# Antibody mutations at an arginine-rich surface of CheW

An arginine on a loop of the chemotaxis protein CheW, from Myxococcota, stood out in this site because both chains of the starting antibody Fv gathered around it.

Target sequence: MNATNVLDNAFAPSGNESGLYLSFSLADAEYAVDILRVREIRGICAITPIPQSAPHVRGVMNLRGAVVPVIDLRAALNVEQAEYGKFTVIIVLSVHGRTVGFVVDSVSDVLSLDGSAIERSPDLGGRVDASLVEGIARTQDRFVVLIDIDRVTVGDLPNGEAA

Starting Fv: VH: EVQLVQSGAEVKKPGESLKISCKGSGYRFSHTTIGWVRQMPGKGLEWMGMIYNVDSDTYYSEKFKVQVTISADKSISTAYLQWSSLKASDTAMYYCARSHILTDTYYDYWGQGTLVTVSS VL: DIVMTQTPLSLSVTPGQPASISCRSSQSVTDGETDSFLHWYLQKPGQSPQLLIYEASNRASGVPDRFSGSGSGTDFTLKISRVEAEDVGVYYCMQSLQWPYTFGQGTKVEIK

Co-folded model of the target and the binder:
Amino acid sequence: MNATNVLDNAFAPSGNESGLYLSFSLADAEYAVDILRVREIRGICAITPIPQSAPHVRGVMNLRGAVVPVIDLRAALNVEQAEYGKFTVIIVLSVHGRTVGFVVDSVSDVLSLDGSAIERSPDLGGRVDASLVEGIARTQDRFVVLIDIDRVTVGDLPNGEAA
Amino acid sequence: EVQLVQSGAEVKKPGESLKISCKGSGYRFSHTTIGWVRQMPGKGLEWMGMIYNVDSDTYYSEKFKVQVTISADKSISTAYLQWSSLKASDTAMYYCARSHILTDTYYDYWGQGTLVTVSS
Amino acid sequence: DIVMTQTPLSLSVTPGQPASISCRSSQSVTDGETDSFLHWYLQKPGQSPQLLIYEASNRASGVPDRFSGSGSGTDFTLKISRVEAEDVGVYYCMQSLQWPYTFGQGTKVEIK
């Protein structure tokens, strides 16, 4: 797993005001999620399709004996879907207190971001879909879109049973 | 630099309660899990359960599910294993071990162990 | 529960000679194409367990290259190409594909 080295470098004890984010790629853009929502990163594994599920729901996987829904995050965000590649992974997240897997094109880095470095509700041509974007941060001359992951999965989980 | 330091050996009587600790240092505790492993005298290793330190979500082996409570206090980087009523059969060495939440489920660092002796 | 079976349970080895330990699982612990949730630990006398091999074949940091792991599915092997006195202890395999995580019974390695 390529993510192991990234985590080791980021986990040194340090100041406590920065938030850590796991960055990942979807198509040609870079996104990030609060690392405290992440439970693990796995390579592509067996995904059992669910009949009558929404197009962005890939099915379910067996995570240590539990049935976990798997969402294609590219489809959920209406980003153009590429074939699974060598670097395609499943990010396992806690969403609304539930475990959900998200397929992404690759995992990139762990970012340390000040709250002041995040531009919430950026004015990009006068229109912002605030329901999907927590904010935008700039790092190393690139933009990273911070996702409100709870908003991405609302209403689309195939077996979001209370258990 | 990564260390897991467990609380010291305990000598107890049947029926007493006990809470042992596992303190992590040299890394961000909330980005790991802590698993607890029992080793009865002269026996092998038994996985008891684990906790995701970020939100205290816990999973138990059925054998131990009603026997112990696993908990964590991430503000002090410490996980706990607790009995409400010890039995002589709880005499064992207890290890804590950690894994990264973002890498895999193998335990890369282990505590030194806590010997618990329960005898009348 | 996934049962992990180690053979042999005890192994007495002349220094400098090879050793091989087998771990067999009651069901596959390989998920996807190459992700094997099978790990090897060594518990030296009086010490905590320590990680030797993770994901079937990757040596942990600081582990000598005389240790190697192989296998997939239900059958895994740990090999020590030349046993040294410091290799004495009990070797355990562990699966982490499913809860509860389970260990093999252990293989005690001694020097003749």
């Amino acid at each position: 797993m390529n993510a192991t080295n990234v985590l080791d470098n980021a986990f040194a004890p340090s100041g406590n005001e920065s938030g850590l984010y796991l960055s990942f790629s979807l198509a040609d853009a870079e996104y990030a999620v609060d690392i405290l929502r992440v439970r693990e990163i796995r390579g592509i594994c067996a995904i059992t399709p669910i009949p009558q599920s929404a197009p962005h729901v890939r099915g379910v996987m067996n995570l240590r004996g539990a049935v976990v829904p798997v969402i294609d995050l590219r489809a959920a965000l209406n980003v153009e879907q590429a074939e699974y590649g060598k670097f395609t992974v499943i990010i396992v997240l806690s969403v609304h207190g539930r475990t959900v897997g998200f397929v992404v094109d690759s995992v990139s880095d762990v970012l340390s971001l000040d709250g002041s470095a995040i531009e919430r509700s950026p004015d990009l041509g006068g229109r912002v879909d605030a329901s999907l974007v927590e904010g935008i941060a700039r790092t190393q001359d690139r933009f990273v879109v911070l996702i409100d992951i709870d908003r991405v999965t609302v209403g689309d989980l195939p077996n979001g049973e209370a258990a | 630099e990564v260390q897991l330091v467990q609380s010291g050996a305990e000598v107890k009587k049947p029926g007493e309660s006990l809470k042992i600790s596992c303190k992590g240092s040299g890394y961000r505790f909330s980005h790991t899990t802590i698993g607890w492993v029992r080793q009865m005298p002269g026996k092998g290793l038994e996985w008891m359960g684990m906790i995701y330190n970020v939100d205290s979500d816990t999973y138990y082996s059925e054998k131990f599910k009603v026997q112990v409570t696993i908990s964590a206090d991430k503000s002090i980087s410490t996980a706990y294993l607790q009995w409400s009523s010890l039995k002589a059969s709880d005499t064992a060495m207890y290890y804590c071990a950690r894994s990264h939440i973002l890498t895999d489920t193998y335990y890369d660092y282990w505590g030194q162990g806590t010997l618990v002796t329960v005898s009348s | 529960d996934i049962v992990m079976t180690q053979t042999p349970l005890s192994l007495s080895v002349t220094p400098g000679q090879p050793a091989s330990i087998s771990c067999r699982s009651s069901q596959s612990v390989t998920d996807g194409e190459t992700d094997s949730f099978l790990h090897w630990y060594l518990q030296k006398p009086g010490q905590s367990p320590q990680l030797l091999i993770y994901e079937a074949s990757n040596r942990a940091s600081g582990v000598p290259d005389r240790f190697s792991g192989s296998g997939s599915g239900t059958d895994f092997t740990l090999k020590i190409s030349r046993v040294e006195a410091e290799d004495v202890g009990v070797y355990y395999c562990m699966q982490s594909l499913q809860w509860p995580y389970t260990f093999g019974q252990g293989t005690k390695v001694e020097i003749k």

All structures and binding changes described here were predicted computationally, and none was observed in an experiment. HC and LC mark the antibody's heavy and light chains, and residues without a prefix belong to CheW. Numbering is sequential along each chain. Each variant was built on, and compared with, the best design so far, called the baseline.

## HC Ser30Leu/Val54Ser

HC Ser30, in CDR-H1, only grazed Leu36 on a target helix, while HC Val54, in CDR-H2, rested against it. With leucine and serine in their places, computed binding went up sharply, and this variant became the baseline.

The loops had traded roles: HC Leu30 now lay against Leu36, and HC Ser54 hardly reached it. Leucine may cover this hydrophobic residue better, although neither mutation was tested alone.

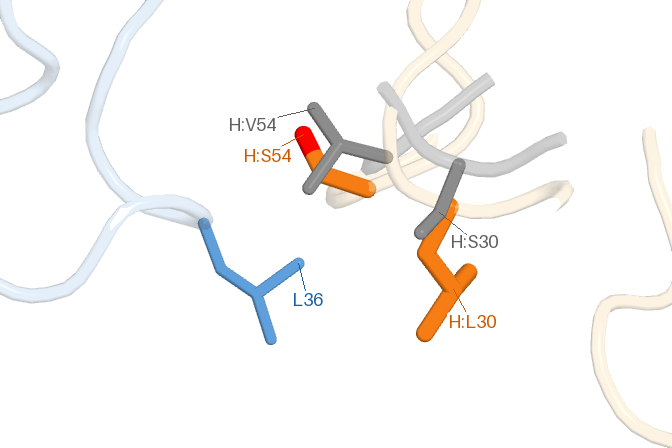
HC Ser30Leu/Val54Ser beside Leu36, with old side chains in gray, new ones in orange and the target in blue. Only one of the repeated predictions is pictured each time, with dashes for its possible hydrogen bonds; the text follows the consensus of the predictions, so the two can differ.

## HC Arg98Lys/LC Tyr101Trp

HC Arg98, in CDR-H3, had no stable target contact, and LC Tyr101, in CDR-L3, brushed the loop arginine, Arg64. This pair of mutations was expected to give a weaker binder and was dropped.

Neither new side chain gained a contact, and HC His100 lost touch with Leu7. The contacts did not reveal which mutation was responsible.

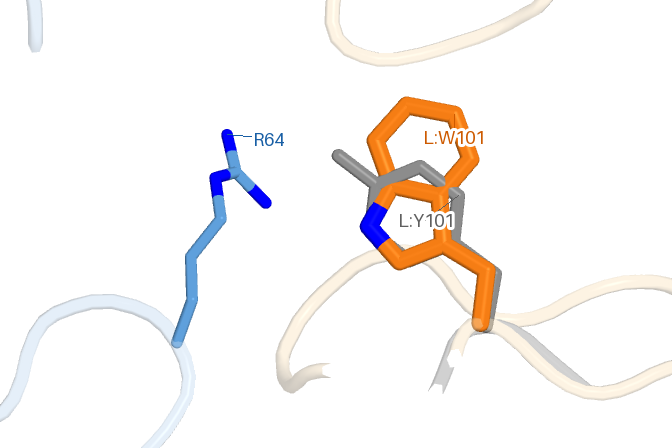
LC Tyr101Trp near Arg64.

## HC Leu30Val/LC Tyr101His

Valine shortened the side chain covering Leu36, and histidine replaced the tyrosine at the edge of Arg64. Computed binding went down steeply, so the baseline stood.

HC Val30 still met Leu36 and LC His101 still skimmed Arg64, but HC Thr105 came away from that arginine. Poorer coverage of Leu36 may have contributed, though these modest shifts hardly explained so large a drop.

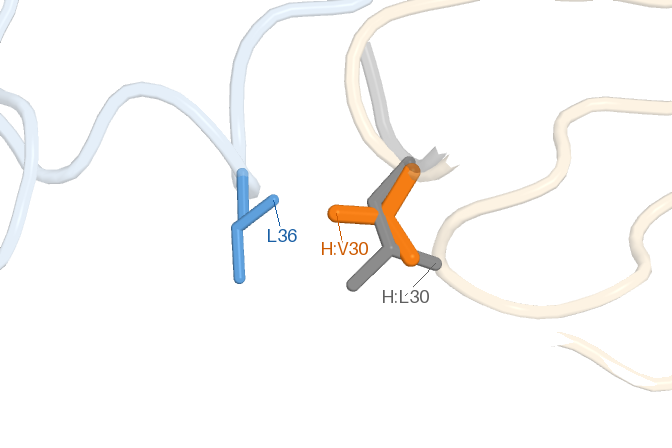
HC Leu30Val beside Leu36.

## HC Leu102Met

HC Leu102, in CDR-H3, sat in a hydrophobic pocket lined by Leu7, Leu22, Ile35 and Ile41. The methionine variant was expected to be a weaker binder and was not kept.

Methionine exchanged Leu22 for Val38 and made a backbone hydrogen bond with Ile41, while HC His100 lost Leu7. A flexible, unbranched chain may cost more to order and fit less snugly than leucine.

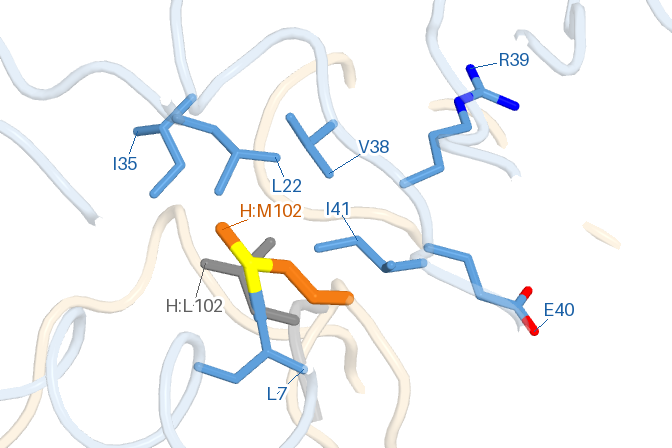
HC Leu102Met among Leu7, Leu22, Ile35, Val38 and Ile41.

## HC Asp57Ala

HC Asp57, in CDR-H2, leaned on Arg39 and formed a salt bridge with it. Alanine left computed binding about the same, and the baseline was retained.

The bridge disappeared, leaving only a glancing contact. It was probably dispensable because HC Asp55 also paired with Arg39.

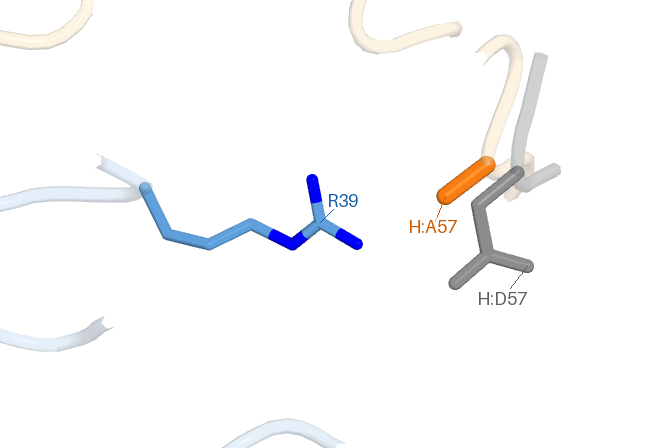
HC Asp57Ala beside Arg39.

## HC Ser54Arg/LC Asp35Tyr

HC Ser54 lay at the fringe of Leu36, and LC Asp35, in CDR-L1, at the fringe of Gly43. With both enlarged, the Fv was expected to be a much weaker binder and was discarded.

The complex could not be modelled reliably, so its contacts were unknown. Crowding, or a more positive charge facing an arginine-rich surface, were possible causes.

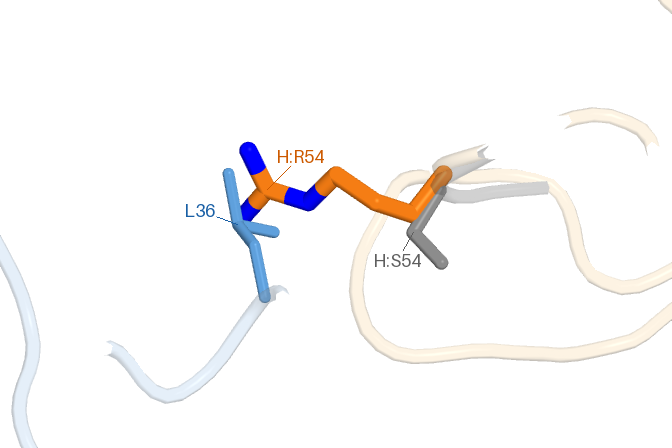
HC Ser54Arg near Leu36, with the variant laid onto the baseline's pose.

## HC Ser54Gly/LC Asp31Thr

Glycine removed the serine side chain near Leu36, and threonine replaced a CDR-L1 aspartate that formed a salt bridge with Arg42. Computed binding went down, and neither mutation was carried forward.

Neither new residue held a lasting contact, although HC Thr103 gained Ala3 and Thr4. Losing the charge pair was a plausible cause, but glycine could also have loosened CDR-H2.

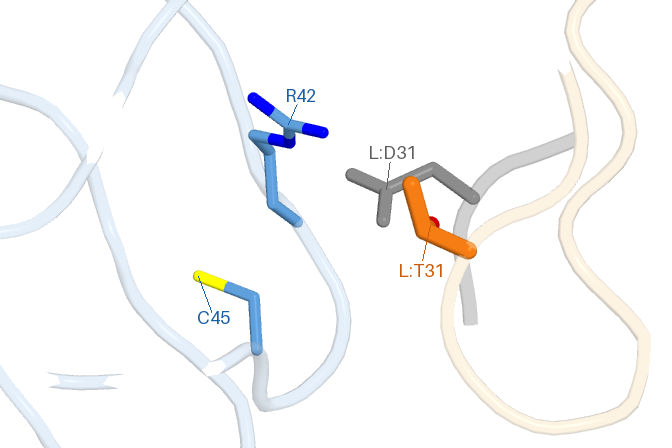
LC Asp31Thr with Arg42 and Cys45.

## HC Asp104Pro

HC Asp104, in CDR-H3, had no consistent partner on CheW. Proline there was expected to make a much stronger binder, which became the new baseline.

HC Pro104 settled against Glu40. Farther away, HC Phe29, HC Leu30 and HC His31 gained hydrogen bonds to Glu17, while some packing on Leu7, Arg39 and Arg64 was lost. Proline may have stiffened the loop in a useful shape while removing a negative charge close to Glu40.

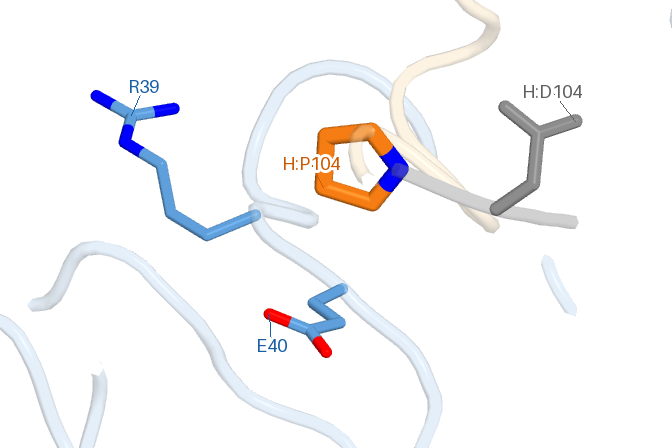
HC Asp104Pro by Arg39 and Glu40, with the old binder laid onto the new pose.

## HC Arg28Tyr/His31Val

In CDR-H1, HC Arg28 hydrogen-bonded to the Asn16 backbone and touched Glu17 and Leu20. HC His31 bonded to the Glu17 backbone and touched Leu20 and Ile35. Replacing both made little difference to computed binding, so the baseline stayed.

Tyrosine lay against Phe11 and Leu20, valine reached Leu7, and the loop's bonds to Glu17 vanished. New hydrophobic contacts apparently offset the lost polar ones.

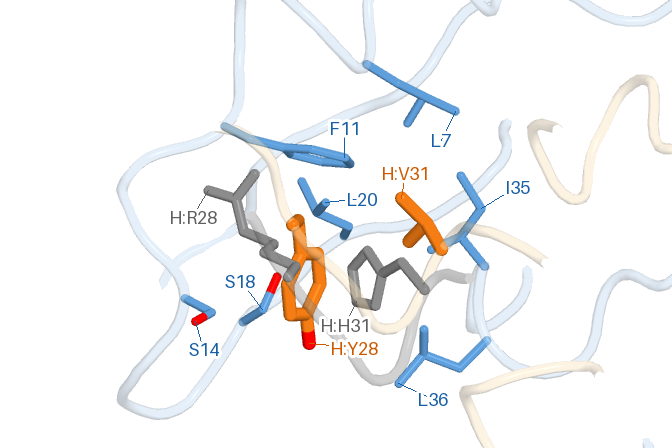
HC Arg28Tyr/His31Val with Leu7, Phe11, Leu20 and Ile35.

## HC Leu102Trp

In this baseline, HC Leu102 nestled among Val6, Leu7, Val38 and Ile41, with a backbone hydrogen bond to Ile41. With tryptophan, computed binding went down, and leucine was kept.

The larger ring reached Ala10, Phe11 and Ile35 but gave up Val6 and Val38. The Ile41 bond survived, whereas CDR-H1 lost its backbone bonds to Glu17. Accommodating the extra bulk may have shifted the antibody.

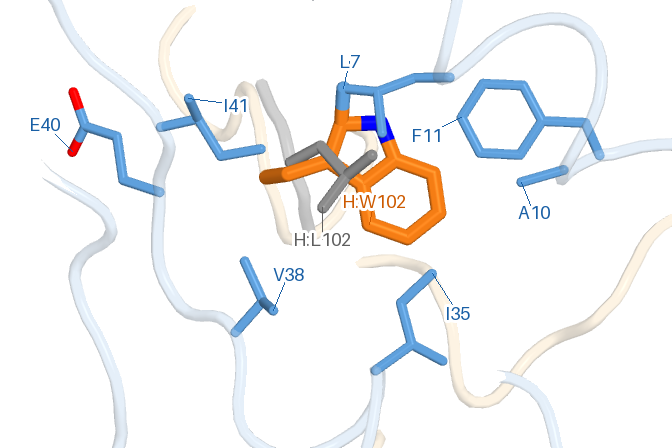
HC Leu102Trp among Leu7, Ala10, Phe11, Ile35 and Ile41.

## HC Leu102Gln

The same pocket leucine was changed to glutamine, which is similar in size but polar. The result was expected to be a weaker binder and was set aside.

Glutamine held on to Ile41 and touched Ala3, but lost Val6, Leu7 and Val38. CDR-H1 again lost bonds to Glu17, though HC Arg98 gained a salt bridge with Asp8. An amide probably suited these hydrocarbon surroundings poorly.

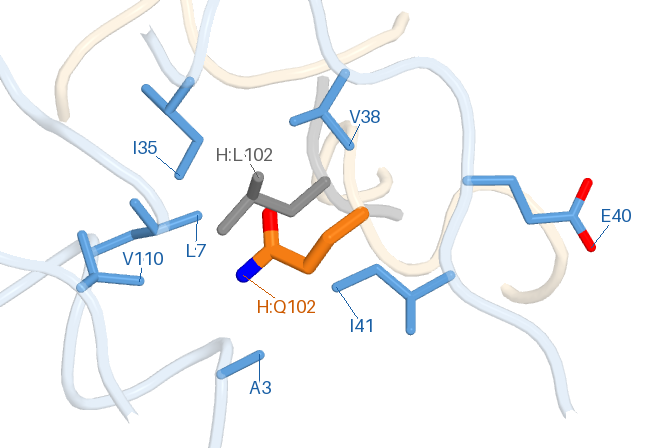
HC Leu102Gln with Ala3, Leu7, Val38 and Ile41.

## HC Asp108Arg

HC Asp108, at the base of CDR-H3, made only faint contact with Phe11. When its charge was reversed, computed binding went down, so aspartate remained.

Arginine made fuller contact with Phe11, while HC Ser54 lost a hydrogen bond to the Leu36 backbone. The contacts offered no clear explanation, but the aspartate may have helped support the loop.

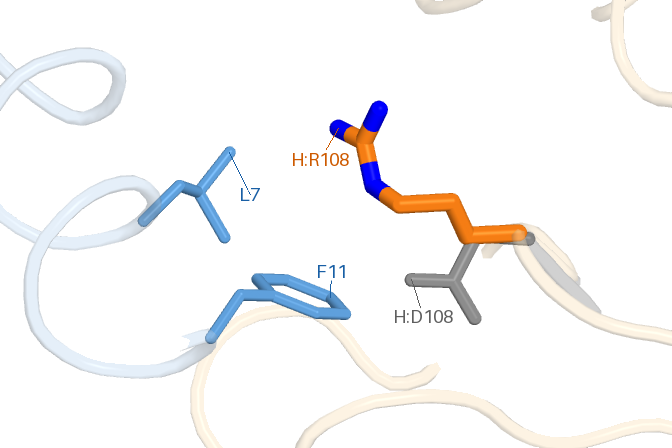
HC Asp108Arg near Leu7 and Phe11.

## HC Asp57Glu/Thr103Ser

HC Asp57 paired with Arg39, and HC Thr103, in CDR-H3, rested on Leu7. After these conservative mutations, computed binding was essentially unchanged, and neither was adopted.

Serine kept the Leu7 contact, while glutamate did not preserve the salt bridge. As with alanine, this suggested that the bridge contributed little.

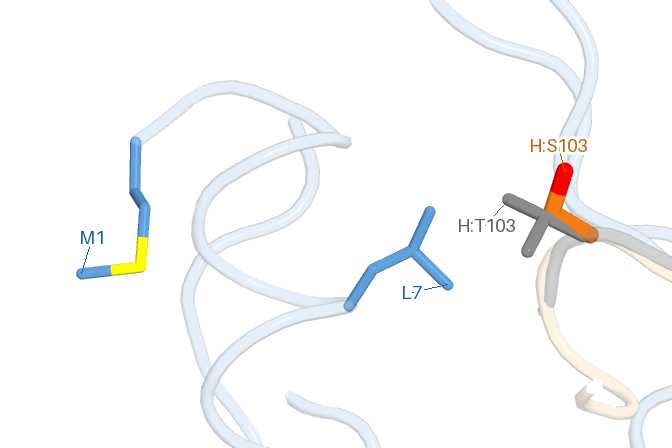
HC Thr103Ser with Met1 and Leu7.

## HC Leu30Thr

HC Leu30 contacted Leu36 and Glu17, and its backbone hydrogen-bonded to the latter. Threonine was expected to give a weaker binder, leaving the baseline in place.

It scarcely reached Leu36, and the CDR-H1 hydrogen bonds to Glu17 were lost. This single mutation supported the inference that a longer hydrophobic side chain suited the position, consistent with the serine and valine designs.

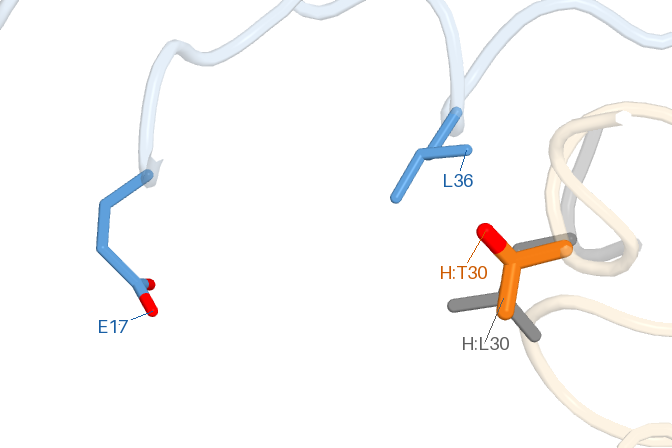
HC Leu30Thr beside Glu17 and Leu36.

## HC Tyr59His

HC Tyr59, in CDR-H2, lightly brushed Arg39 and Thr99. Computed binding held roughly steady with histidine, which was not carried forward.

Histidine made no persistent contact, suggesting a peripheral position. HC Ser54 also lost its bond to Leu36, at little apparent cost.

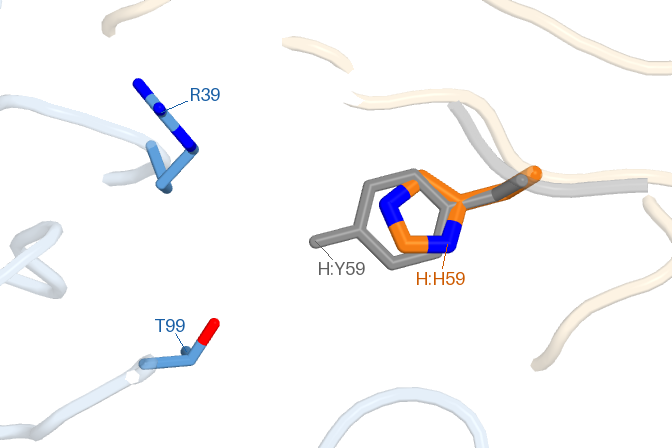
HC Tyr59His near Arg39 and Thr99.

## The resulting design and what CheW favored

The best design carried HC Ser30Leu/Val54Ser/Asp104Pro and was expected to be a much stronger binder than the start. Its interface was modelled with confidence.

Final Fv: VH: EVQLVQSGAEVKKPGESLKISCKGSGYRFLHTTIGWVRQMPGKGLEWMGMIYNSDSDTYYSEKFKVQVTISADKSISTAYLQWSSLKASDTAMYYCARSHILTPTYYDYWGQGTLVTVSS VL: DIVMTQTPLSLSVTPGQPASISCRSSQSVTDGETDSFLHWYLQKPGQSPQLLIYEASNRASGVPDRFSGSGSGTDFTLKISRVEAEDVGVYYCMQSLQWPYTFGQGTKVEIK

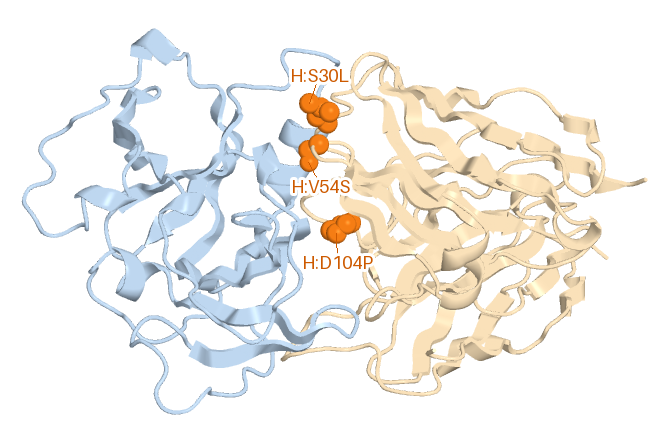
The final complex, with CheW in pale blue, the Fv in pale orange and the side chains of HC Ser30Leu/Val54Ser/Asp104Pro as orange spheres.

The predictions favored two hydrophobic anchors: HC Leu30 on Leu36, and HC Leu102 in the pocket around Leu7, Val38 and Ile41. They also strongly favored proline over aspartate at HC position 104, beside Glu40. Hydrogen bonds involving the backbone tied CDR-H3 to Glu40 and Ile41, and CDR-H1 to Glu17. Around this core, acidic HC Asp55 and LC Asp31 met Arg39 and Arg42, and LC Trp99 lay against Arg64, though none of these three was tested alone.

HC positions 28, 31, 57, 59 and 103 tolerated the replacements tried. The predictions disfavored a shorter side chain at HC position 30, a flexible, bulky or polar one at HC position 102, and arginine at HC position 108. Paired mutations also suggested caution about removing LC Asp31, replacing LC Tyr101, or enlarging HC Ser54 and LC Asp35 together.